The target is a NifB/NifX family molybdenum-iron cluster-binding protein from Pseudomonadota.

Target sequence: MMSSPDAQQIHSLQLATGERLVAVATKGNVQIDQHFGHADDFKIYAVGSNGVRYIETRVVEHYCQGGYGDEDTWAIILRALADCSALFVARIGDGPRAKLTAAGIRPIDDYPFEAIEEAIAAWHQQVATA

Starting nanobody, numbered sequentially along the chain: QVQLQESGGGLVQAGGSLRLSCTTSGFTSDDYQISWFRQAPGEEREFVGAIQVETGITTYADSVEGRFTISRDNAKNTFYLQMNSLKTEDTAVYYCARKDILYDTEDPNDGKLVWGQGTQVTVSS

Predicted structure:
């Protein structure tokens, strides 16, 4: 039986200088294949000049239950993504796009169903040279 | 380097109001966002609200929307969290955080959250 460390302890993992975190809505760890509204977790990657690497999965399970009860669904999502610069999704509506943008998280729907690491690298190259 | 300092916390009765300040310093453009989080004892930090500085666009947690407002002063180095209609459930240490949102290869903190030290808000019944 393996015990998982507390997710907050894992979030203190070191990032190299110039790396930033991005999140991906994906079921299969291969392609950007989830719409924002259907994701129950986000897979977090670090990206920098030396490439793309997987960090962890962050669960937002209460979001997929329609925000039932007293839960503040947007607070949960925005806490989970607070340290991310971008969120890669297959599709996202205008409302969620505006909320993520206000929180400093760029929603990226330009790479639907593309390979995760290739899409992240392509995006990073564009923003680093802009 | 970017530095943040919260102030304005204190004791207030339920139904009252309080304004927190977050002063930021450093040589940066307006290409950043300021967010507020809070943490009650034994809880994880909870998102409260954020402002994208360049555009002025704000977003809030549902639990505070309509009661809390983020604004920027005219000198543009201080952000406020105006908290109205306070409830005992709002008792927490409040933190401001800054995230630069455009890539800048000369800024080692670009894309990362930088936290203030926090200010205590206590709402008594």
């Amino acid at each position: 039986m393996m015990s998982s460390p507390d997710a907050q302890q894992i979030h203190s993992l070191q990032l190299a200088t110039g790396e930033r975190l991005v999140a991906v809505a994906t079921k299969g760890n291969v392609q950007i294949d989830q719409h924002f509204g259907h994701a129950d977790d986000f897979k977090i990657y670090a990206v920098g000049s030396n490439g793309v690497r997987y960090i962890e999965t962050r669960v937002v399970e209460h979001y997929c239950q329609g925000g039932y009860g007293d839960e503040d669904t947007w607070a949960i999502i925005l806490r989970a993504l607070a340290d991310c610069s971008a969120l890669f999704v297959a599709r996202i509506g205008d409302g969620p796009r505006a909320k993520l943008t206000a929180a400093g998280i760029r929603p990226i729907d330009d790479y639907p169903f593309e390979a995760i690491e290739e899409a992240i690298a392509a995006w990073h190259q564009q923003v680093a040279t802009a | 380097q970017v530095q943040l300092q919260e102030s304005g916390g204190g004791l207030v009765q339920a139904g009252g109001s309080l304004r927190l300040s977050c002063t930021t310093s450093g040589f940066t453009s307006d290409d950043y966002q300021i967010s507020w989080f809070r943490q009650a004892p034994g809880e994880e930090r909870e998102f409260v609200g954020a402002i994208q500085v360049e555009t002025g666009i704000t977003t809030y947690a549902d639990s505070v929307e309509g009661r809390f407002t983020i604004s920027r002063d005219n000198a543009k180095n201080t952000f406020y969290l105006q908290m109205n209609s306070l409830k005992t459930e709002d008792t927490a240490v409040y933190y401001c955080a800054r995230k630069d949102i455009l890539y800048d290869t000369e800024d080692p903190n670009d894309g990362k959250l930088v936290w203030g030290q926090g200010t205590q808000v206590t709402v008594s019944s």

All structures and effects on binding here are computed predictions, with no experiment behind them.

## Round 1: Q33A/T59D

Q33A/T59D is expected to hurt binding badly, so the starting design remains the template, the best design so far. In it, Q33 in CDR1 lies against target A103 and G104 and hydrogen bonds to the A103 backbone, while T59 in CDR2 rests on target A102. The variant cannot be placed reliably on the target. Either the shortened side chain or the new charge could be responsible.

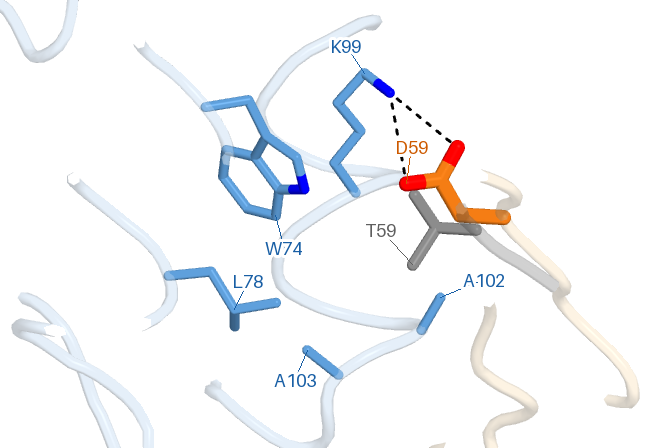
T59D near target L78, K99 and A102, with the old side chain gray, the new one orange and target residues blue. Each close-up shows one of several predicted models, with close polar atoms joined by dashes; the discussion ignores those that don't recur across predictions.

## Round 2: Y103F/L113F

The CDR3 pair Y103F/L113F is also expected to hurt severely, and is dropped. The template's Y103 contacts target R20, H124, V127 and A128, and its L113 sits against target A82 and D83. One replacement removes a hydroxyl and the other adds a bulky ring. With no dependable model of the complex, this round cannot separate their effects.

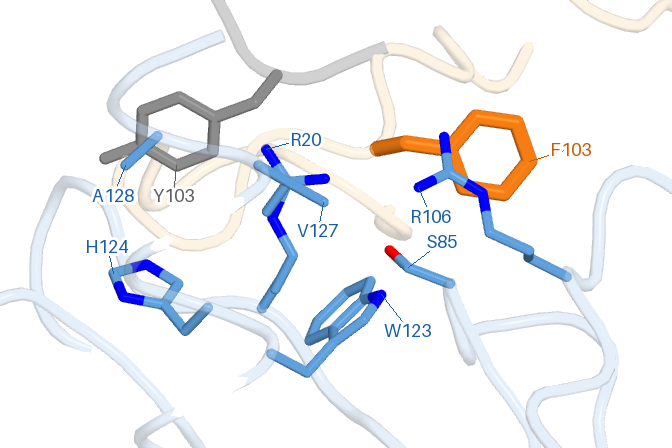
Y103F overlaid on the template's pose, near target R20, H124 and V127.

## Round 3: T55A

T55A, in CDR2, is expected to hurt, and the template stays. T55 has no consistent contact with the target, yet the alanine variant lacks a reliable bound position. The contacts do not explain this, though threonine may support the loop's shape.

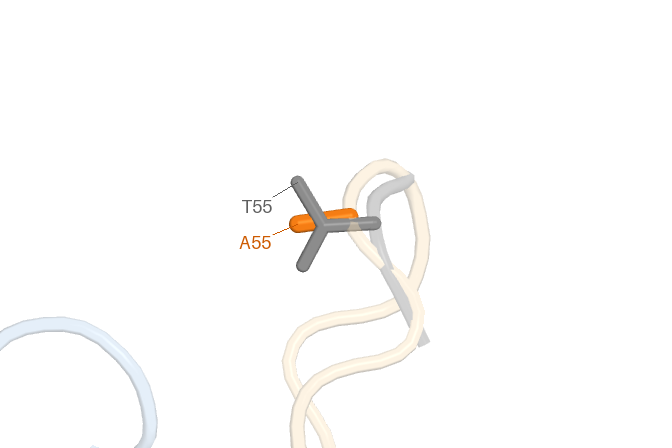
T55A overlaid on the template's pose, with no target residue close enough to draw.

## Round 4: Y103F

On its own, Y103F is expected to help, and it enters the template. The ring trades the tyrosine's contacts for target R106 and W123, whose flat side-chain groups can suit a nonpolar aromatic partner. Nearby, the backbone of binder D104 gains a hydrogen bond to target R20 and binder T105 reaches target A128, while binder K112 leaves target L15. The result suggests that L113F, alone or in combination, is the problem in round 2.

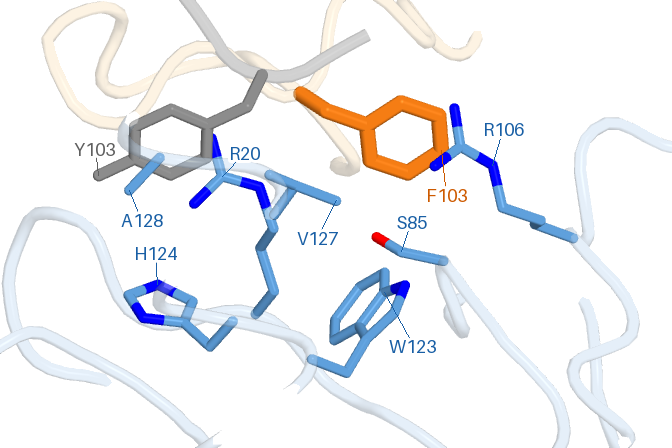
Y103F among target R20, R106, W123, H124 and V127.

## Round 5: Q52N

Shortening a CDR2 side chain with Q52N is expected to help and is carried forward. Q52 touches target A102, and their backbones share a hydrogen bond. N52 keeps both interactions, adds contact with target T101 and hydrogen bonds to its backbone. The shorter amide probably sits at a better distance from that main chain.

CDR3 contacts change too. Binder F103 picks up target R20 as binder D104 loses its bond there, and binder K112 touches target L15 and bonds to the target E19 backbone.

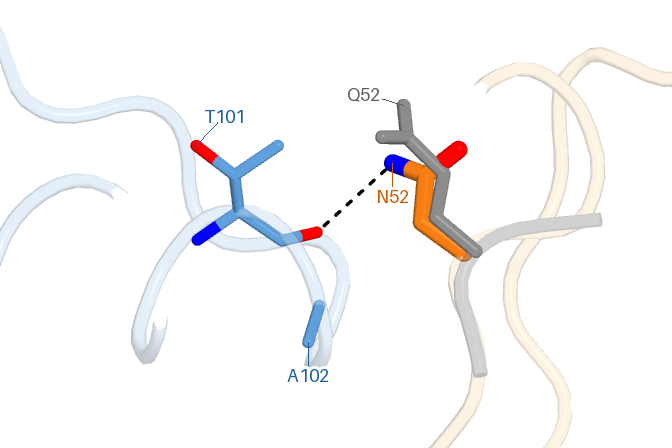
Q52N beside target T101 and A102.

## Round 6: Q33A

Q33A is expected to make little difference and is not kept. Alanine still touches target A103 but no longer reaches G104. Binder K99 loses its hydrogen bonds to the backbones of those two residues, and binder K112 loses its bond to target E19. These losses appear tolerable, which points toward T59D as the trouble in round 1, although the template has since changed.

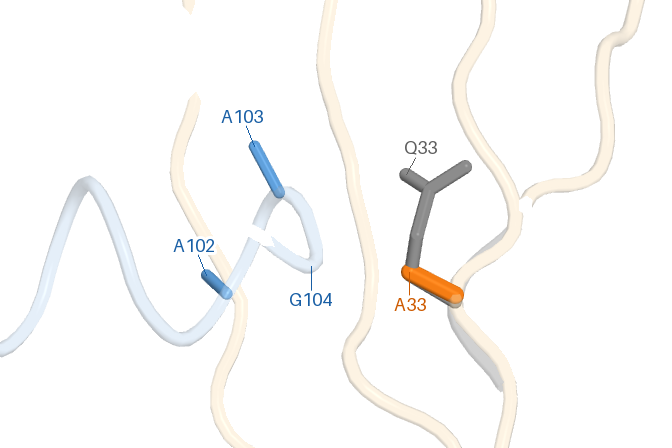
Q33A beside target A102, A103 and G104.

## Round 7: K99N

The CDR3 replacement K99N is expected to hurt greatly, so lysine stays. In the template it lies against target G104 and hydrogen bonds to the backbones of target A82, C84, A103 and G104. The variant has no convincing bound arrangement. Lysine's long arm and positive tip suit a cluster of backbone carbonyls, and neutral asparagine is probably too short to substitute.

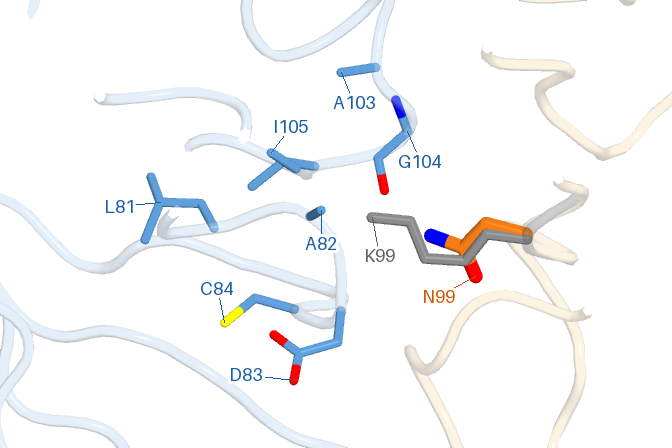
K99N overlaid on the template's pose, near target A82, C84, A103 and G104.

## Round 8: T59N/L113H

Together, T59N/L113H are expected to hurt badly, and neither is kept. Binder T59 fits against target K99 and A102, and binder L113 against target A82 and D83. The variant's placement is too uncertain to show new contacts. Both replacements exchange methyl groups for more polar groups of a different shape, which may spoil the fit, but neither can be singled out.

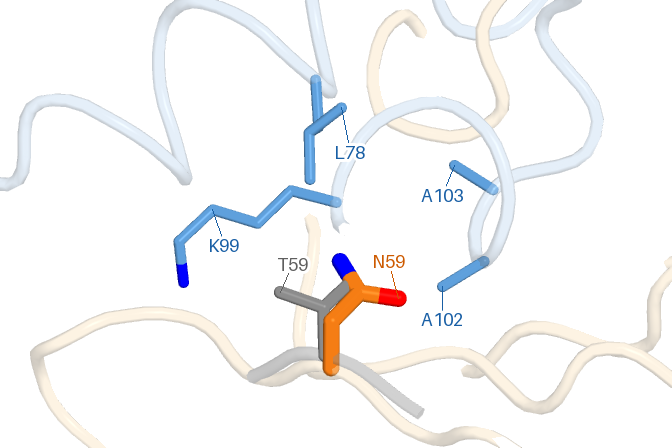
T59N overlaid on the template's pose, near target L78, K99 and A102.

## Round 9: G111W

G111W, in CDR3, is expected to hurt severely and is set aside. Glycine only grazes target R20, D83 and S85, and the tryptophan variant yields no trustworthy complex. There may be no room for the ring, or the loop may need glycine's backbone freedom next to binder D110, which forms a salt bridge with target R20.

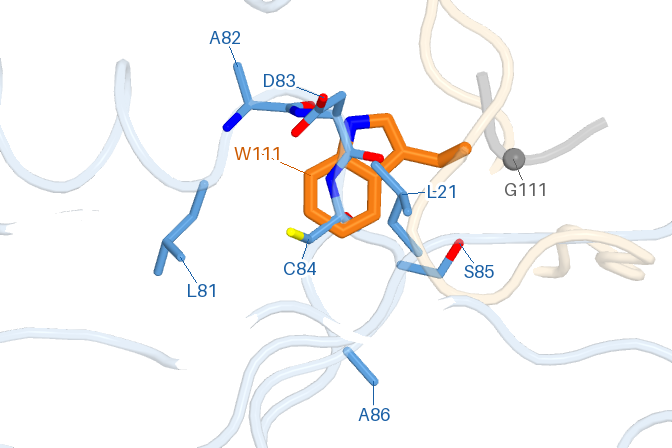
G111W overlaid on the template's pose, near target D83, C84 and S85.

## Round 10: T59E/D104Q

The pair T59E/D104Q is expected to hurt greatly, leaving the template unchanged. Binder T59 contacts target K99 and A102, whereas binder D104 in CDR3 only brushes target R20. The variant cannot be positioned with confidence. Aspartate, asparagine and glutamate at binder position 59 all appear in much poorer designs, hinting that threonine's compact, branched shape matters, but each comes with a second replacement.

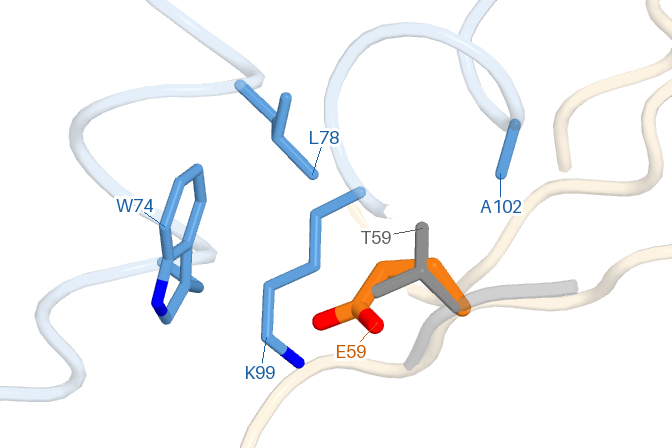
T59E overlaid on the template's pose, near target W74, L78, K99 and A102.

## Round 11: L102G/T105E

L102G/T105E is expected to help, and both replacements join the template. Neither CDR3 position holds a steady target contact before or after. Elsewhere, binder K99 gains contact with target C84, binder F37 loses target I10, and binder K112 loses target L15 and E19. These shifts do not clearly explain the gain. Removing a hydrophobic side chain and adding a charge may change how the loop settles, and the credit belongs to the pair.

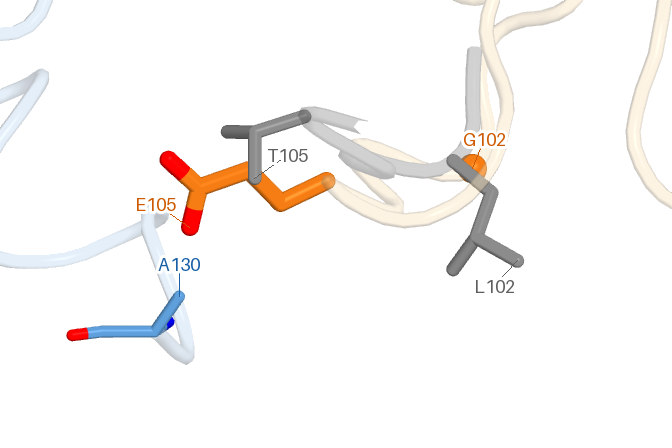
L102G and T105E, with target A130.

## Round 12: I51Y/I101Y

Introducing two tyrosines with I51Y/I101Y is expected to hurt, so both isoleucines stay. With either side chain, position 51 in CDR2 hardly reaches target A102 and position 101 in CDR3 lies on target G104. Binder K112 regains target L15, but binder K99 loses its hydrogen bond to the target G104 backbone. The rings find no new partners, and their bulk may disturb neighbouring residues.

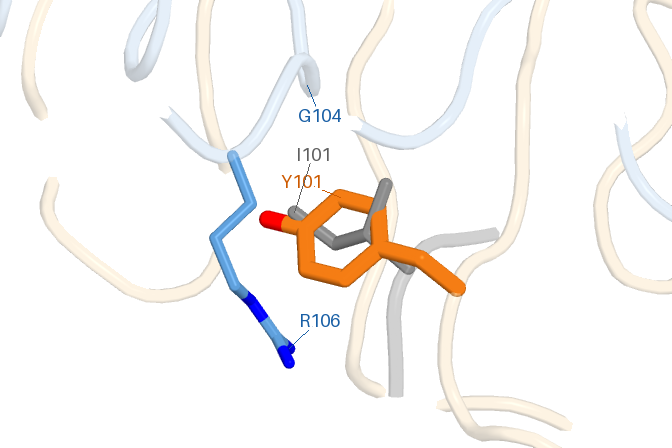
I101Y beside target G104 and R106.

## Round 13: F103Y

Restoring tyrosine with F103Y is expected to leave binding about the same, and the template keeps F103. Phenylalanine now contacts target R20, S85, R106, W123 and V127. Tyrosine gives up S85 and R106 but touches and hydrogen bonds to target H124. Binder D62 also exchanges contact with target E71 for a backbone hydrogen bond to target D72. The gains may offset the losses, so phenylalanine's advantage in round 4 seems to depend on the surrounding sequence.

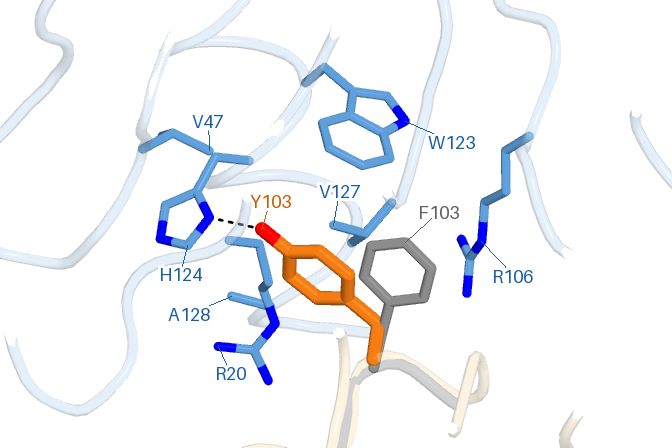
F103Y among target R20, R106, W123, H124 and V127.

## Round 14: F103T

F103T is expected to hurt badly and is not adopted. Where phenylalanine spans the target patch around R20, W123 and V127, threonine merely skims target R106. Binder K99 also stops packing against target C84. Since both aromatic residues serve here, the patch probably needs a ring's size and flat surface.

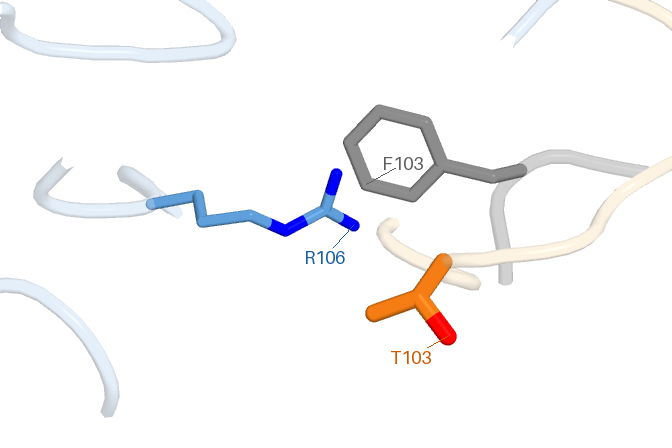
F103T near target R106, with the template binder overlaid on the variant's pose.

## Round 15: I51Y

Alone, I51Y is expected neither to help nor to hurt, and the template is unchanged. Both side chains make only marginal contact with target A102, and the variant adds a contact between binder W115 and target I10. This suggests that the setback in round 12 comes from I101Y or from combining the two tyrosines.

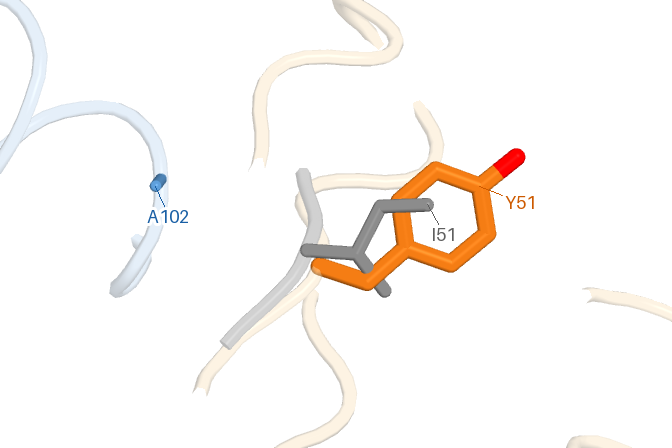
I51Y beside target A102.

## What the predictions favor

The best design is the template from round 11, carrying Q52N/L102G/Y103F/T105E. It is predicted to bind far better than the starting nanobody.

Final sequence: QVQLQESGGGLVQAGGSLRLSCTTSGFTSDDYQISWFRQAPGEEREFVGAINVETGITTYADSVEGRFTISRDNAKNTFYLQMNSLKTEDTAVYYCARKDIGFDEEDPNDGKLVWGQGTQVTVSS

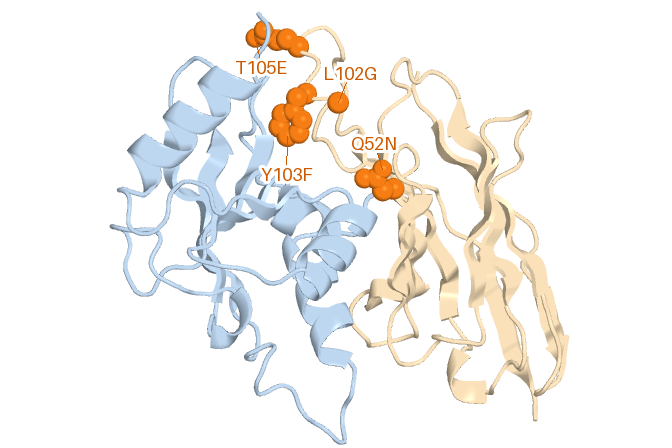
The final complex, with the target pale blue, the binder pale orange and side chains that differ from the start as orange spheres.

The predictions favor a binder that hydrogen bonds to the target's exposed backbone. A long, positive lysine at binder position 99 reaches target A82, C84, A103 and G104, and a short amide at binder position 52 reaches target T101. They also favor an aromatic ring, phenylalanine or tyrosine, at binder position 103 against target R20, W123 and V127. Binder G102 and E105 are favored as a pair, without steady contacts of their own.

Several positions that were never varied complete the modelled interface. Framework F37 and F47 cover target A75, L78 and R79, while binder E44 and D110 form salt bridges with target R79 and R20, respectively.

On the binder, the predictions argue against short side chains at 99 or 103, tryptophan at 111 and alanine at 55. They also favor keeping compact T59 and aliphatic I101 and L113, avoiding acids or amides at the first and rings at the other two, though that evidence comes from paired replacements.